Researcher: The target is a type II toxin-antitoxin system RelE family toxin from Corynebacterium.

Target sequence: MNLRPSVAWQIEFSPRARKAVRRLDKQVQRRLFQVLGDLSRLNDPRVRGKALVGGMSGLWRWRVGDYRVIAEIQDDTVTVLVVDVGHRGEIYR

Starting nanobody: EVQLVESGGGLVQPGGSLRLSCAASGRTSSIQTMAWFRQAPGQEREFVAGISWSGGSTLYADSVRGRFTNSRDNSKNTLYLQMNSLRAEDTAVYYCAAFTGNYPGIMSADFAYDYWGQGTLVTVSS

Here is the predicted structure of the unmutated complex.
């Protein structure tokens, strides 16, 4: 008998985010997918993230080592739409 | 390690059909998702269709929904792509890919896939 996870969030990437991820080395990419996989199993991925403010209001961010993942959480489709990924020193500017 | 071998590509007329196969071997128990991607000359590789290996869930790119069907043959390690109503814009090299990562859904992003086949060419031309 195979037991499925409960609600799993769909992970999608914007075109900008896809470009950003392609530039990461492979080890960072693997860590990213581990973090996103963990987030996808939460009832609410916000519990491990930080809400952004100002010009990025409505977006959320999570940490992956020295990198940050910026996403929109779409409750109606149970989707985490990653809109950007970048090094912590560059992504907020 | 997982090895993937595609077959079934060829030349077909617009409106025709073609069935691609992808045989997986090696550590196939680690596979979470199998997917088809395609790449036309001068374009980025794009997701076509994916299937969850354990649950049978499917995801299709909008451009192929209703025309292509992704299926698994009898729980064997073989993935099929039935392509109907083919169009010139479907011309591309089609790649089979396997996702072994920690994500229960169907990943549409090619950089997530660690195992790739060699590709099989589909040409849709009169």
């Amino acid at each position: 008998m195979n037991l499925r996870p409960s609600v799993a969030w769909q992970i999608e990437f914007s075109p900008r985010a896809r470009k950003a991820v392609r530039r990461l080395d492979k080890q960072v990419q693997r860590r990213l997918f581990q973090v996103l996989g963990d987030l996808s199993r939460l009832n609410d991925p916000r519990v491990r993230g930080k809400a952004l403010v100002g010009g990025m209001s409505g977006l959320w961010r999570w940490r992956v080592g020295d990198y940050r993942v910026i996403a929109e959480i779409q409750d109606d489709t149970v989707t985490v739409l990653v809109v950007d990924v970048g090094h912590r020193g560059e992504i907020y500017r | 390690e997982v090895q993937l071998v595609e077959s079934g590509g060829g030349l077909v007329q617009p409106g025709g059909s073609l069935r691609l196969s992808c045989a997986a071997s090696g550590r196939t128990s680690s596979i979470q998702t199998m997917a088809w991607f395609r790449q036309a000359p001068g374009q980025e590789r794009e997701f076509v269709a994916g299937i969850s290996w354990s649950g049978g869930s499917t995801l299709y790119a909008d451009s192929v929904r209703g025309r292509f069907t992704n299926s698994r043959d009898n729980s064997k390690n073989t993935l099929y792509l039935q392509m109907n109503s083919l169009r010139a814009e479907d011309t591309a090299v089609y790649y089979c890919a396997a996702f072994t990562g920690n994500y229960p859904g169907i990943m549409s992003a090619d950089f997530a896939y660690d195992y790739w086949g060699q590709g099989t060419l589909v040409t849709v031309s009169s």

Modeller: Every structure and outcome here is a computational prediction, unconfirmed by experiment.

Researcher: What happens with asparagine 102 to lysine, proline 104 to leucine and isoleucine 106 to proline, in the nanobody's CDR3 loop (numbering each chain sequentially)?

Modeller: Predicted affinity decreases sharply. Asn102 originally hydrogen-bonds to target Arg41, Pro104 rests against target Ala8 and Arg41, and the Ile106 backbone bonds to target Gln10. The variant has no reliable pose, but lysine may repel Arg41, and moving a proline may reshape the loop.

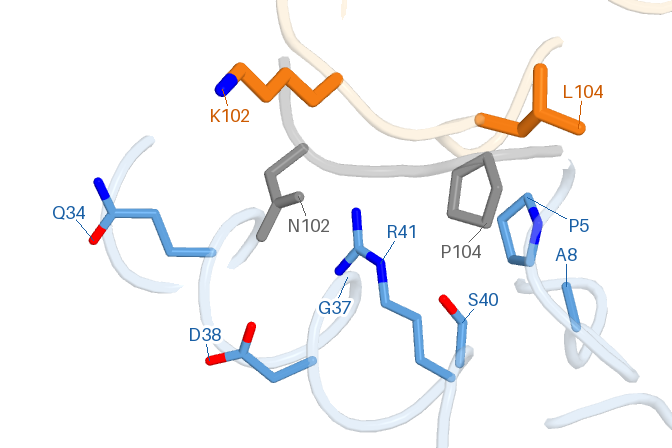
Proline 104 to leucine and asparagine 102 to lysine are overlaid on the baseline pose near target Ala8 and Arg41, with old side chains gray, new ones orange and target residues blue. The close-ups each come from a single predicted structure, whose polar contacts are dashed; only those that persist from model to model count as bonds in the text.

Researcher: And methionine 107 to leucine with aspartate 110 to serine?

Modeller: This variant is predicted to bind far worse. In the baseline, Met107 lies against target Phe33 and Asp110 forms a salt bridge with target Arg22. The new arrangement is uncertain, though neutral serine cannot replace that charge pair.

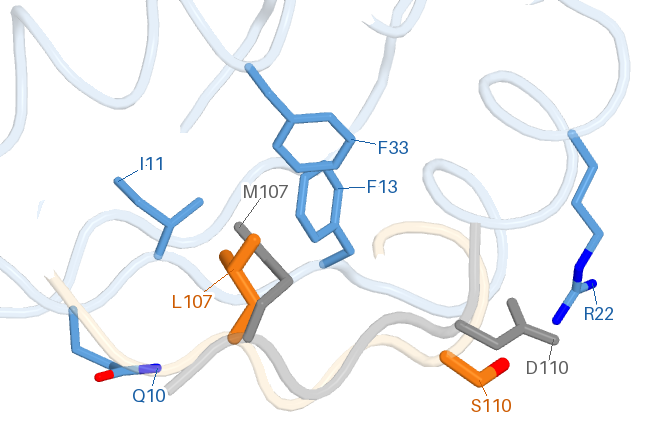
Methionine 107 to leucine and aspartate 110 to serine appear with target Phe33 and Arg22.

Researcher: What about leucine 59 to proline, in CDR2, with asparagine 102 to arginine?

Modeller: The pair underperforms in silico, with no dependable pose. Leu59 only grazes target Gln10, but proline could distort the nanobody's backbone, while arginine would put a positive charge beside target Arg41.

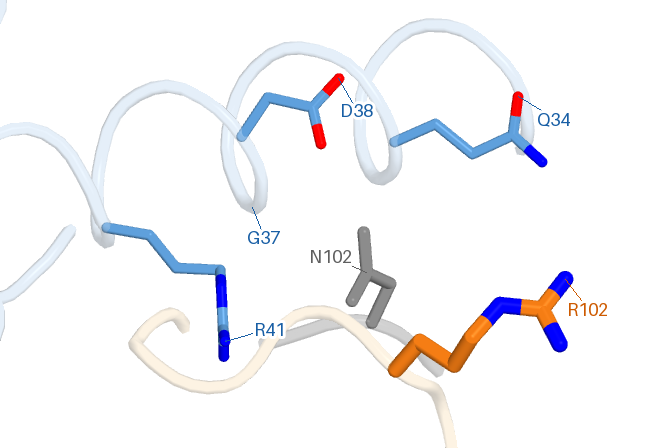
Asparagine 102 to arginine is shown near target Asp38 and Arg41.

Researcher: How about tyrosine 103 to phenylalanine, phenylalanine 111 to aspartate and aspartate 114 to alanine?

Modeller: They are predicted to destabilize the complex greatly. Baseline Phe111 nestles among target Phe13, Arg18, Val21, Arg22 and Phe33, and Asp114 pairs with target Lys26. The new contacts are unresolved, but burying a charge, losing that pairing and removing Tyr103's hydroxyl could each contribute.

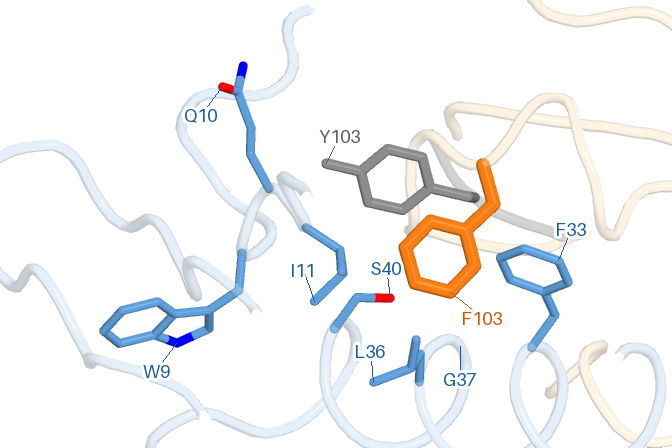
Tyrosine 103 to phenylalanine appears with target Gln10, Ile11 and Ser40.

Researcher: And isoleucine 106 to leucine, aspartate 110 to serine and phenylalanine 111 to leucine?

Modeller: Predicted affinity decreases, and the nanobody cannot be placed reliably. Serine again forfeits the salt bridge to target Arg22, and leucine may fill the ring's site less completely.

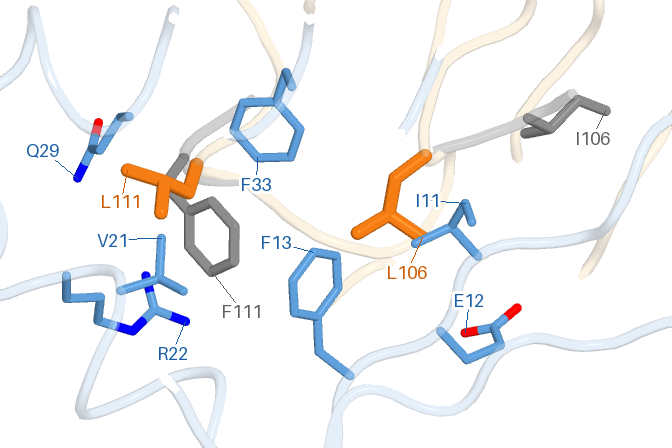
Phenylalanine 111 to leucine and isoleucine 106 to leucine are overlaid on the baseline pose near target Phe13, Val21 and Phe33.

Researcher: What does alanine 109 to serine do alone?

Modeller: The variant is predicted to bind more weakly. Alanine sits against target Phe13, whereas serine only brushes Phe13 and Arg18. Pro104 also loses target Ala8, and Phe111 its backbone hydrogen bond to target Lys26. A small polar group probably suits the aromatic surface poorly.

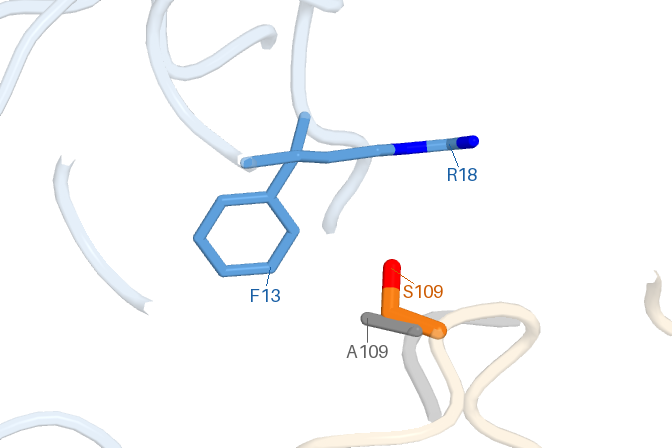
Alanine 109 to serine is drawn beside target Phe13 and Arg18.

Researcher: What about asparagine 102 to threonine with serine 108 to tyrosine?

Modeller: That underperforms badly in silico, leaving no trustworthy pose. Ser108 originally hydrogen-bonds to target Glu12 and Arg18. Tyrosine may be too bulky there, and threonine may miss target Arg41.

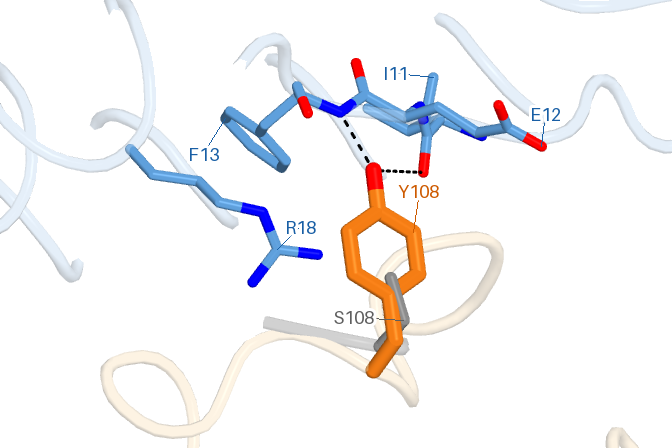
Serine 108 to tyrosine appears with target Glu12 and Arg18.

Researcher: And tyrosine 103 to lysine?

Modeller: Predicted affinity is essentially unchanged, so the baseline stays. Tyrosine touches target Gln10, Ile11 and Ser40 and bonds to the Ile11 backbone, while lysine finds no lasting partner. Pro104 gains target Gly37, but the Ala8 contact and the bond to Lys26 again disappear. Despite its contacts, this tyrosine seems replaceable.

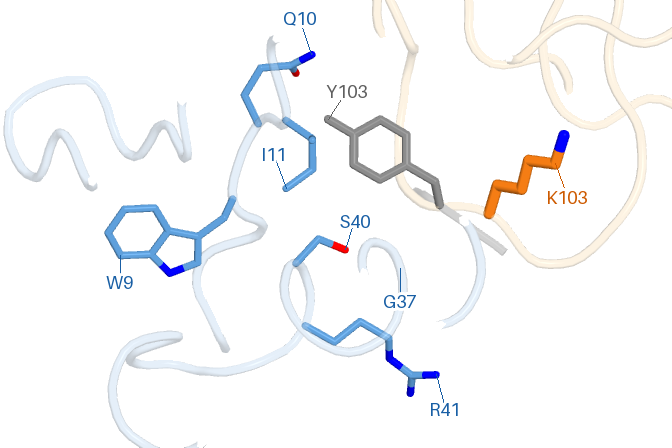
Tyrosine 103 to lysine is shown with target Gln10, Ile11 and Ser40.

Researcher: How about alanine 109 to glutamate with phenylalanine 111 to tyrosine?

Modeller: The pair is predicted to bind worse. Both original side chains touch target Phe13, so added polarity may be unwelcome, though no clear pose supports that inference.

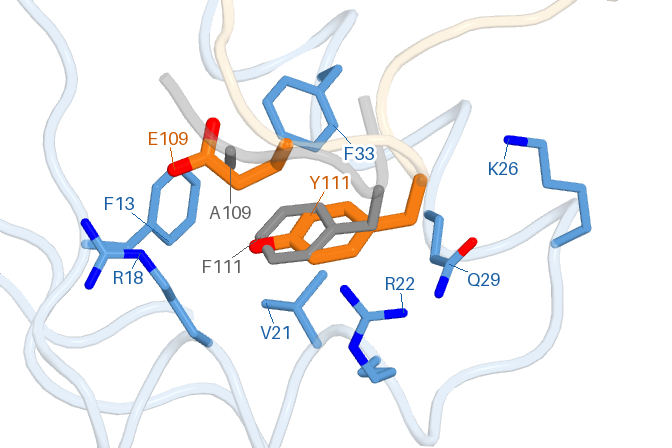
Phenylalanine 111 to tyrosine and alanine 109 to glutamate appear near target Phe13, Arg18 and Val21.

Researcher: What about aspartate 114 to tyrosine?

Modeller: Predicted affinity decreases steeply, and the pose becomes uncertain. Tyrosine cannot keep the salt bridge to target Lys26, suggesting that the charge matters, although bulk could also interfere.

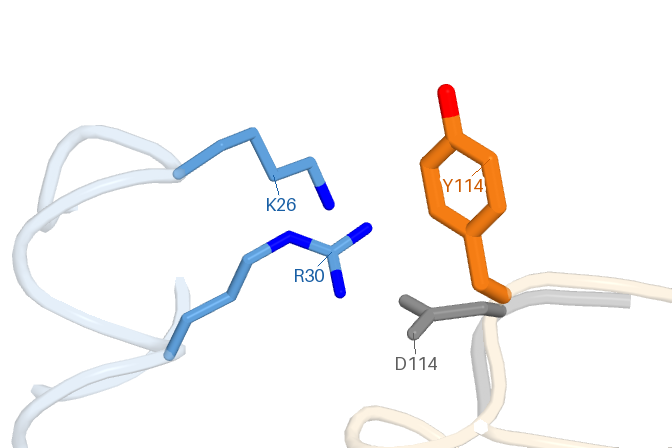
Aspartate 114 to tyrosine is drawn with target Lys26 and Arg30.

Researcher: And serine 54 to threonine, tyrosine 103 to methionine and aspartate 110 to arginine?

Modeller: This variant is predicted to bind much more weakly, with no settled placement. Ser54, in CDR2, has no steady contact to lose, and position 103 tolerates lysine. That makes charge reversal opposite target Arg22 the likeliest cause, though it is not isolated.

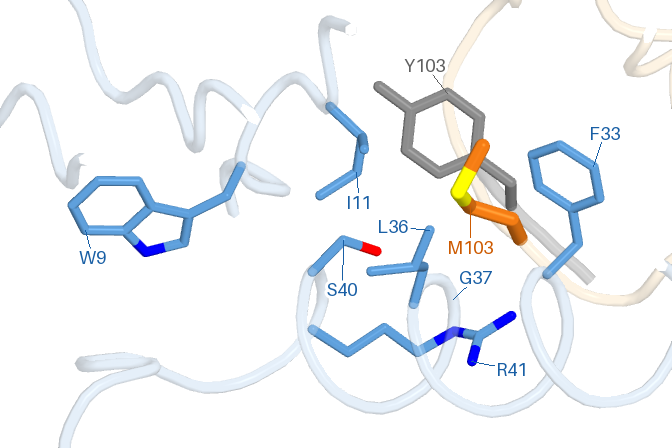
Tyrosine 103 to methionine appears with target Ile11, Leu36 and Ser40.

Researcher: What of tyrosine 103 to threonine with isoleucine 106 to glycine?

Modeller: They are predicted to destabilize the complex severely. Both original residues engage target Gln10. The new contacts are unclear, but the smaller residues offer less surface, and glycine may loosen the loop.

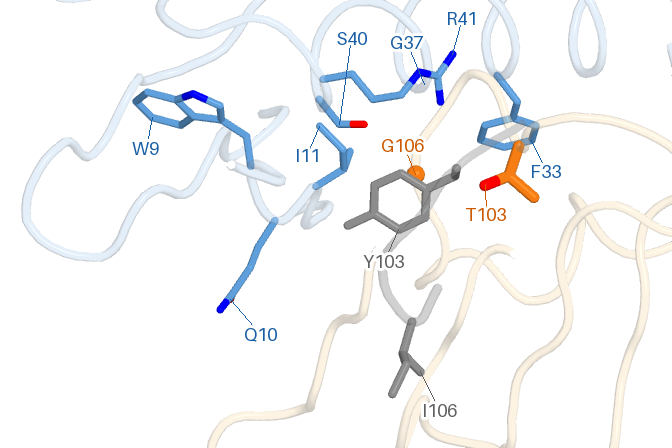
Tyrosine 103 to threonine and isoleucine 106 to glycine are shown near target Gln10 and Ile11.

Researcher: And glycine 101 to leucine with alanine 109 to tyrosine?

Modeller: This variant is predicted to bind far more tightly and becomes the baseline. Where glycine has no steady contact, Leu101 leans on target Phe33 and Gln34. Tyr109 covers target Phe13 and Arg18 and hydrogen-bonds to Glu12 and the Phe13 backbone. These gains apparently outweigh lost bonds from Ile106 to target Gln10 and Ser108 to target Glu12, though neither mutation can be credited alone.

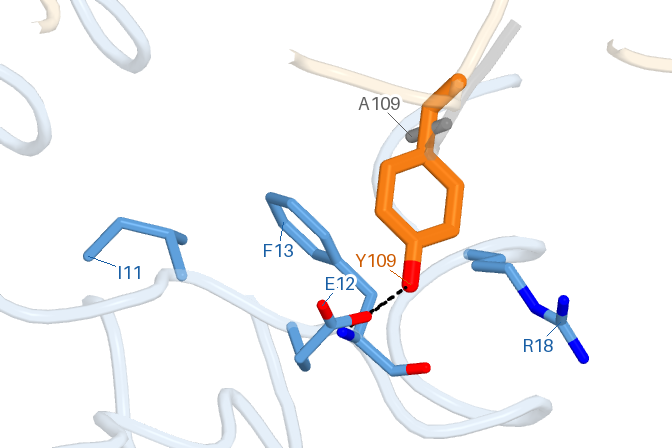
Alanine 109 to tyrosine appears with target Glu12, Phe13 and Arg18.

Researcher: From there, what about leucine 101 to aspartate, methionine 107 to arginine and serine 108 to proline?

Modeller: The combination underperforms heavily in silico and has no credible pose. Leu101 and Met107 both touch target Phe33, with Met107 also reaching target Ile11. Charges probably suit this greasy patch poorly, and proline may strain the loop.

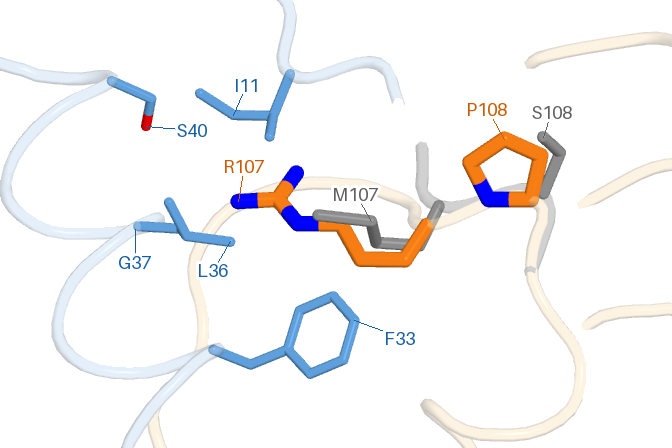
Methionine 107 to arginine and serine 108 to proline are drawn near target Ile11 and Phe33.

Researcher: And leucine 101 to phenylalanine?

Modeller: It is predicted to bind far worse. The ring still meets target Phe33 and Gln34, but its neighbours shift. Asn102 loses packing against target Arg41, Tyr103 its bond to target Ile11, and Pro104 its contact with target Ala8. Although Tyr103 gains target Leu36 and Ile106 gains target Phe33, the larger ring seems to unsettle the loop.

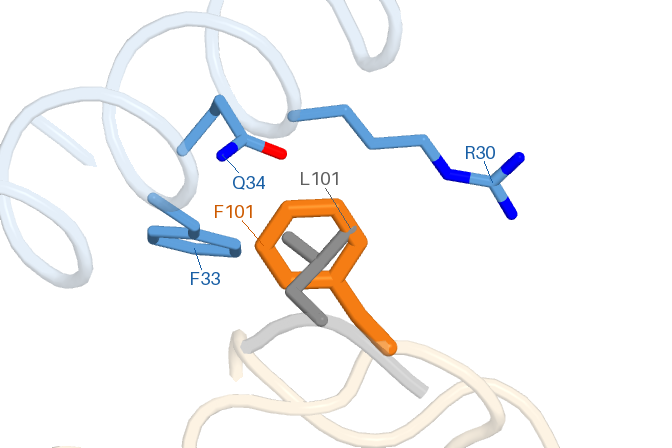
Leucine 101 to phenylalanine appears with target Arg30, Phe33 and Gln34.

Researcher: What does aspartate 110 to isoleucine do?

Modeller: Predicted affinity decreases greatly, and no reliable pose emerges. Isoleucine cannot pair with target Arg22, and as a lone mutation it points more directly to that salt bridge's importance.

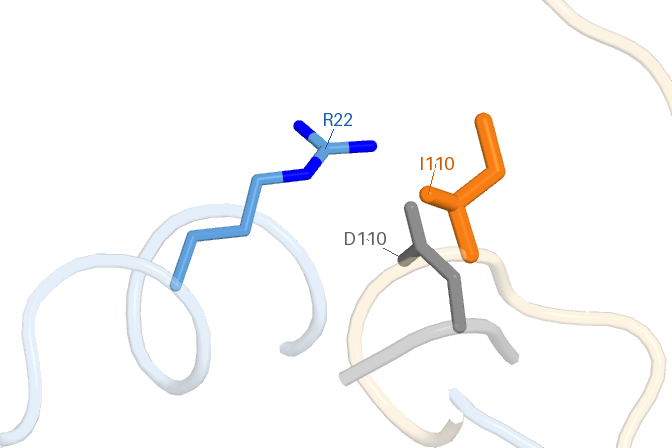
Aspartate 110 to isoleucine is shown beside target Arg22.

Researcher: How about methionine 107 to phenylalanine?

Modeller: It is predicted to stabilize the complex and joins the baseline. Both side chains contact target Ile11 and Phe33, while Asn102 loses a backbone hydrogen bond to target Arg41. The ring may fit more snugly, but the contacts do not explain the gain.

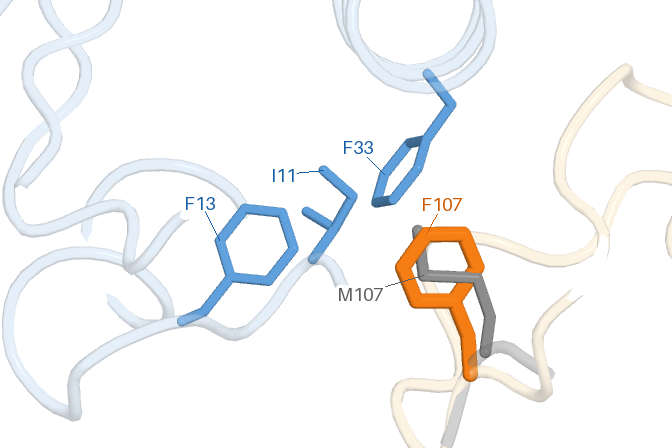
Methionine 107 to phenylalanine appears with target Ile11, Phe13 and Phe33.

Researcher: And glutamine 32 to tyrosine, glycine 105 to glutamine and phenylalanine 107 to methionine?

Modeller: This variant outperforms the baseline in silico and replaces it. Unlike glycine, Gln105 lies against target Gln10 and Ile11, taking over Tyr103's bond to the Ile11 backbone. Position 32, in CDR1, has no steady contact either way, and the restored Met107 keeps only target Phe33. Tyr103 now bonds to Phe33's backbone and Thr100 to target Arg30, while Asn102 trades its other contacts with target Arg41 for a backbone bond. Gln105 plausibly helps, but its effect is not isolated.

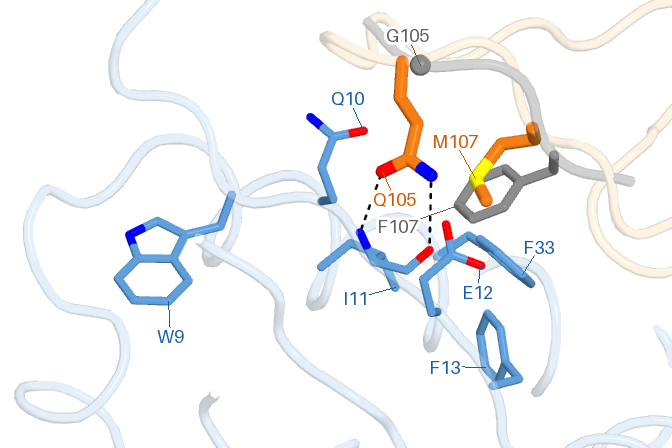
Phenylalanine 107 to methionine and glycine 105 to glutamine are drawn with target Gln10, Ile11 and Phe33.

Researcher: Which design is best overall?

Modeller: That last variant, which is predicted to bind far better than the start and has a confidently modelled interface. It carries Tyr32, Leu101, Gln105 and Tyr109.

Final sequence: EVQLVESGGGLVQPGGSLRLSCAASGRTSSIYTMAWFRQAPGQEREFVAGISWSGGSTLYADSVRGRFTNSRDNSKNTLYLQMNSLRAEDTAVYYCAAFTLNYPQIMSYDFAYDYWGQGTLVTVSS

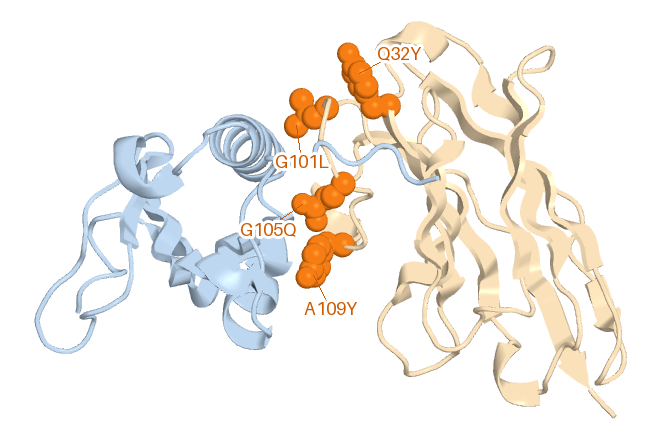
The whole final complex shows the target in pale blue and the nanobody in pale orange, with side chains that differ from the start as orange spheres.

Researcher: What does this target want from a binder?

Modeller: The predictions favor a CDR3 that covers the nonpolar surface around target Phe13 and Phe33, using Phe111, leucine at 101, methionine or phenylalanine at 107, and a tyrosine at 109 that both packs and hydrogen-bonds. They also favor aspartates facing the target's basic residues: Asp110 against Arg22, and Asp114 against Lys26 initially or Arg30 in the final design. Gln105 adds a bond to the target's strand backbone, while Asn102, Tyr103 and Pro104 line the helix running to target Arg41, with some latitude at 103.

They argue against replacing either aspartate, putting phenylalanine at 101 or putting serine at 109. Less certainly, since these come only in combinations, they disfavor positive charge at 102, charges on the nonpolar patch, and new prolines or glycine in the loop.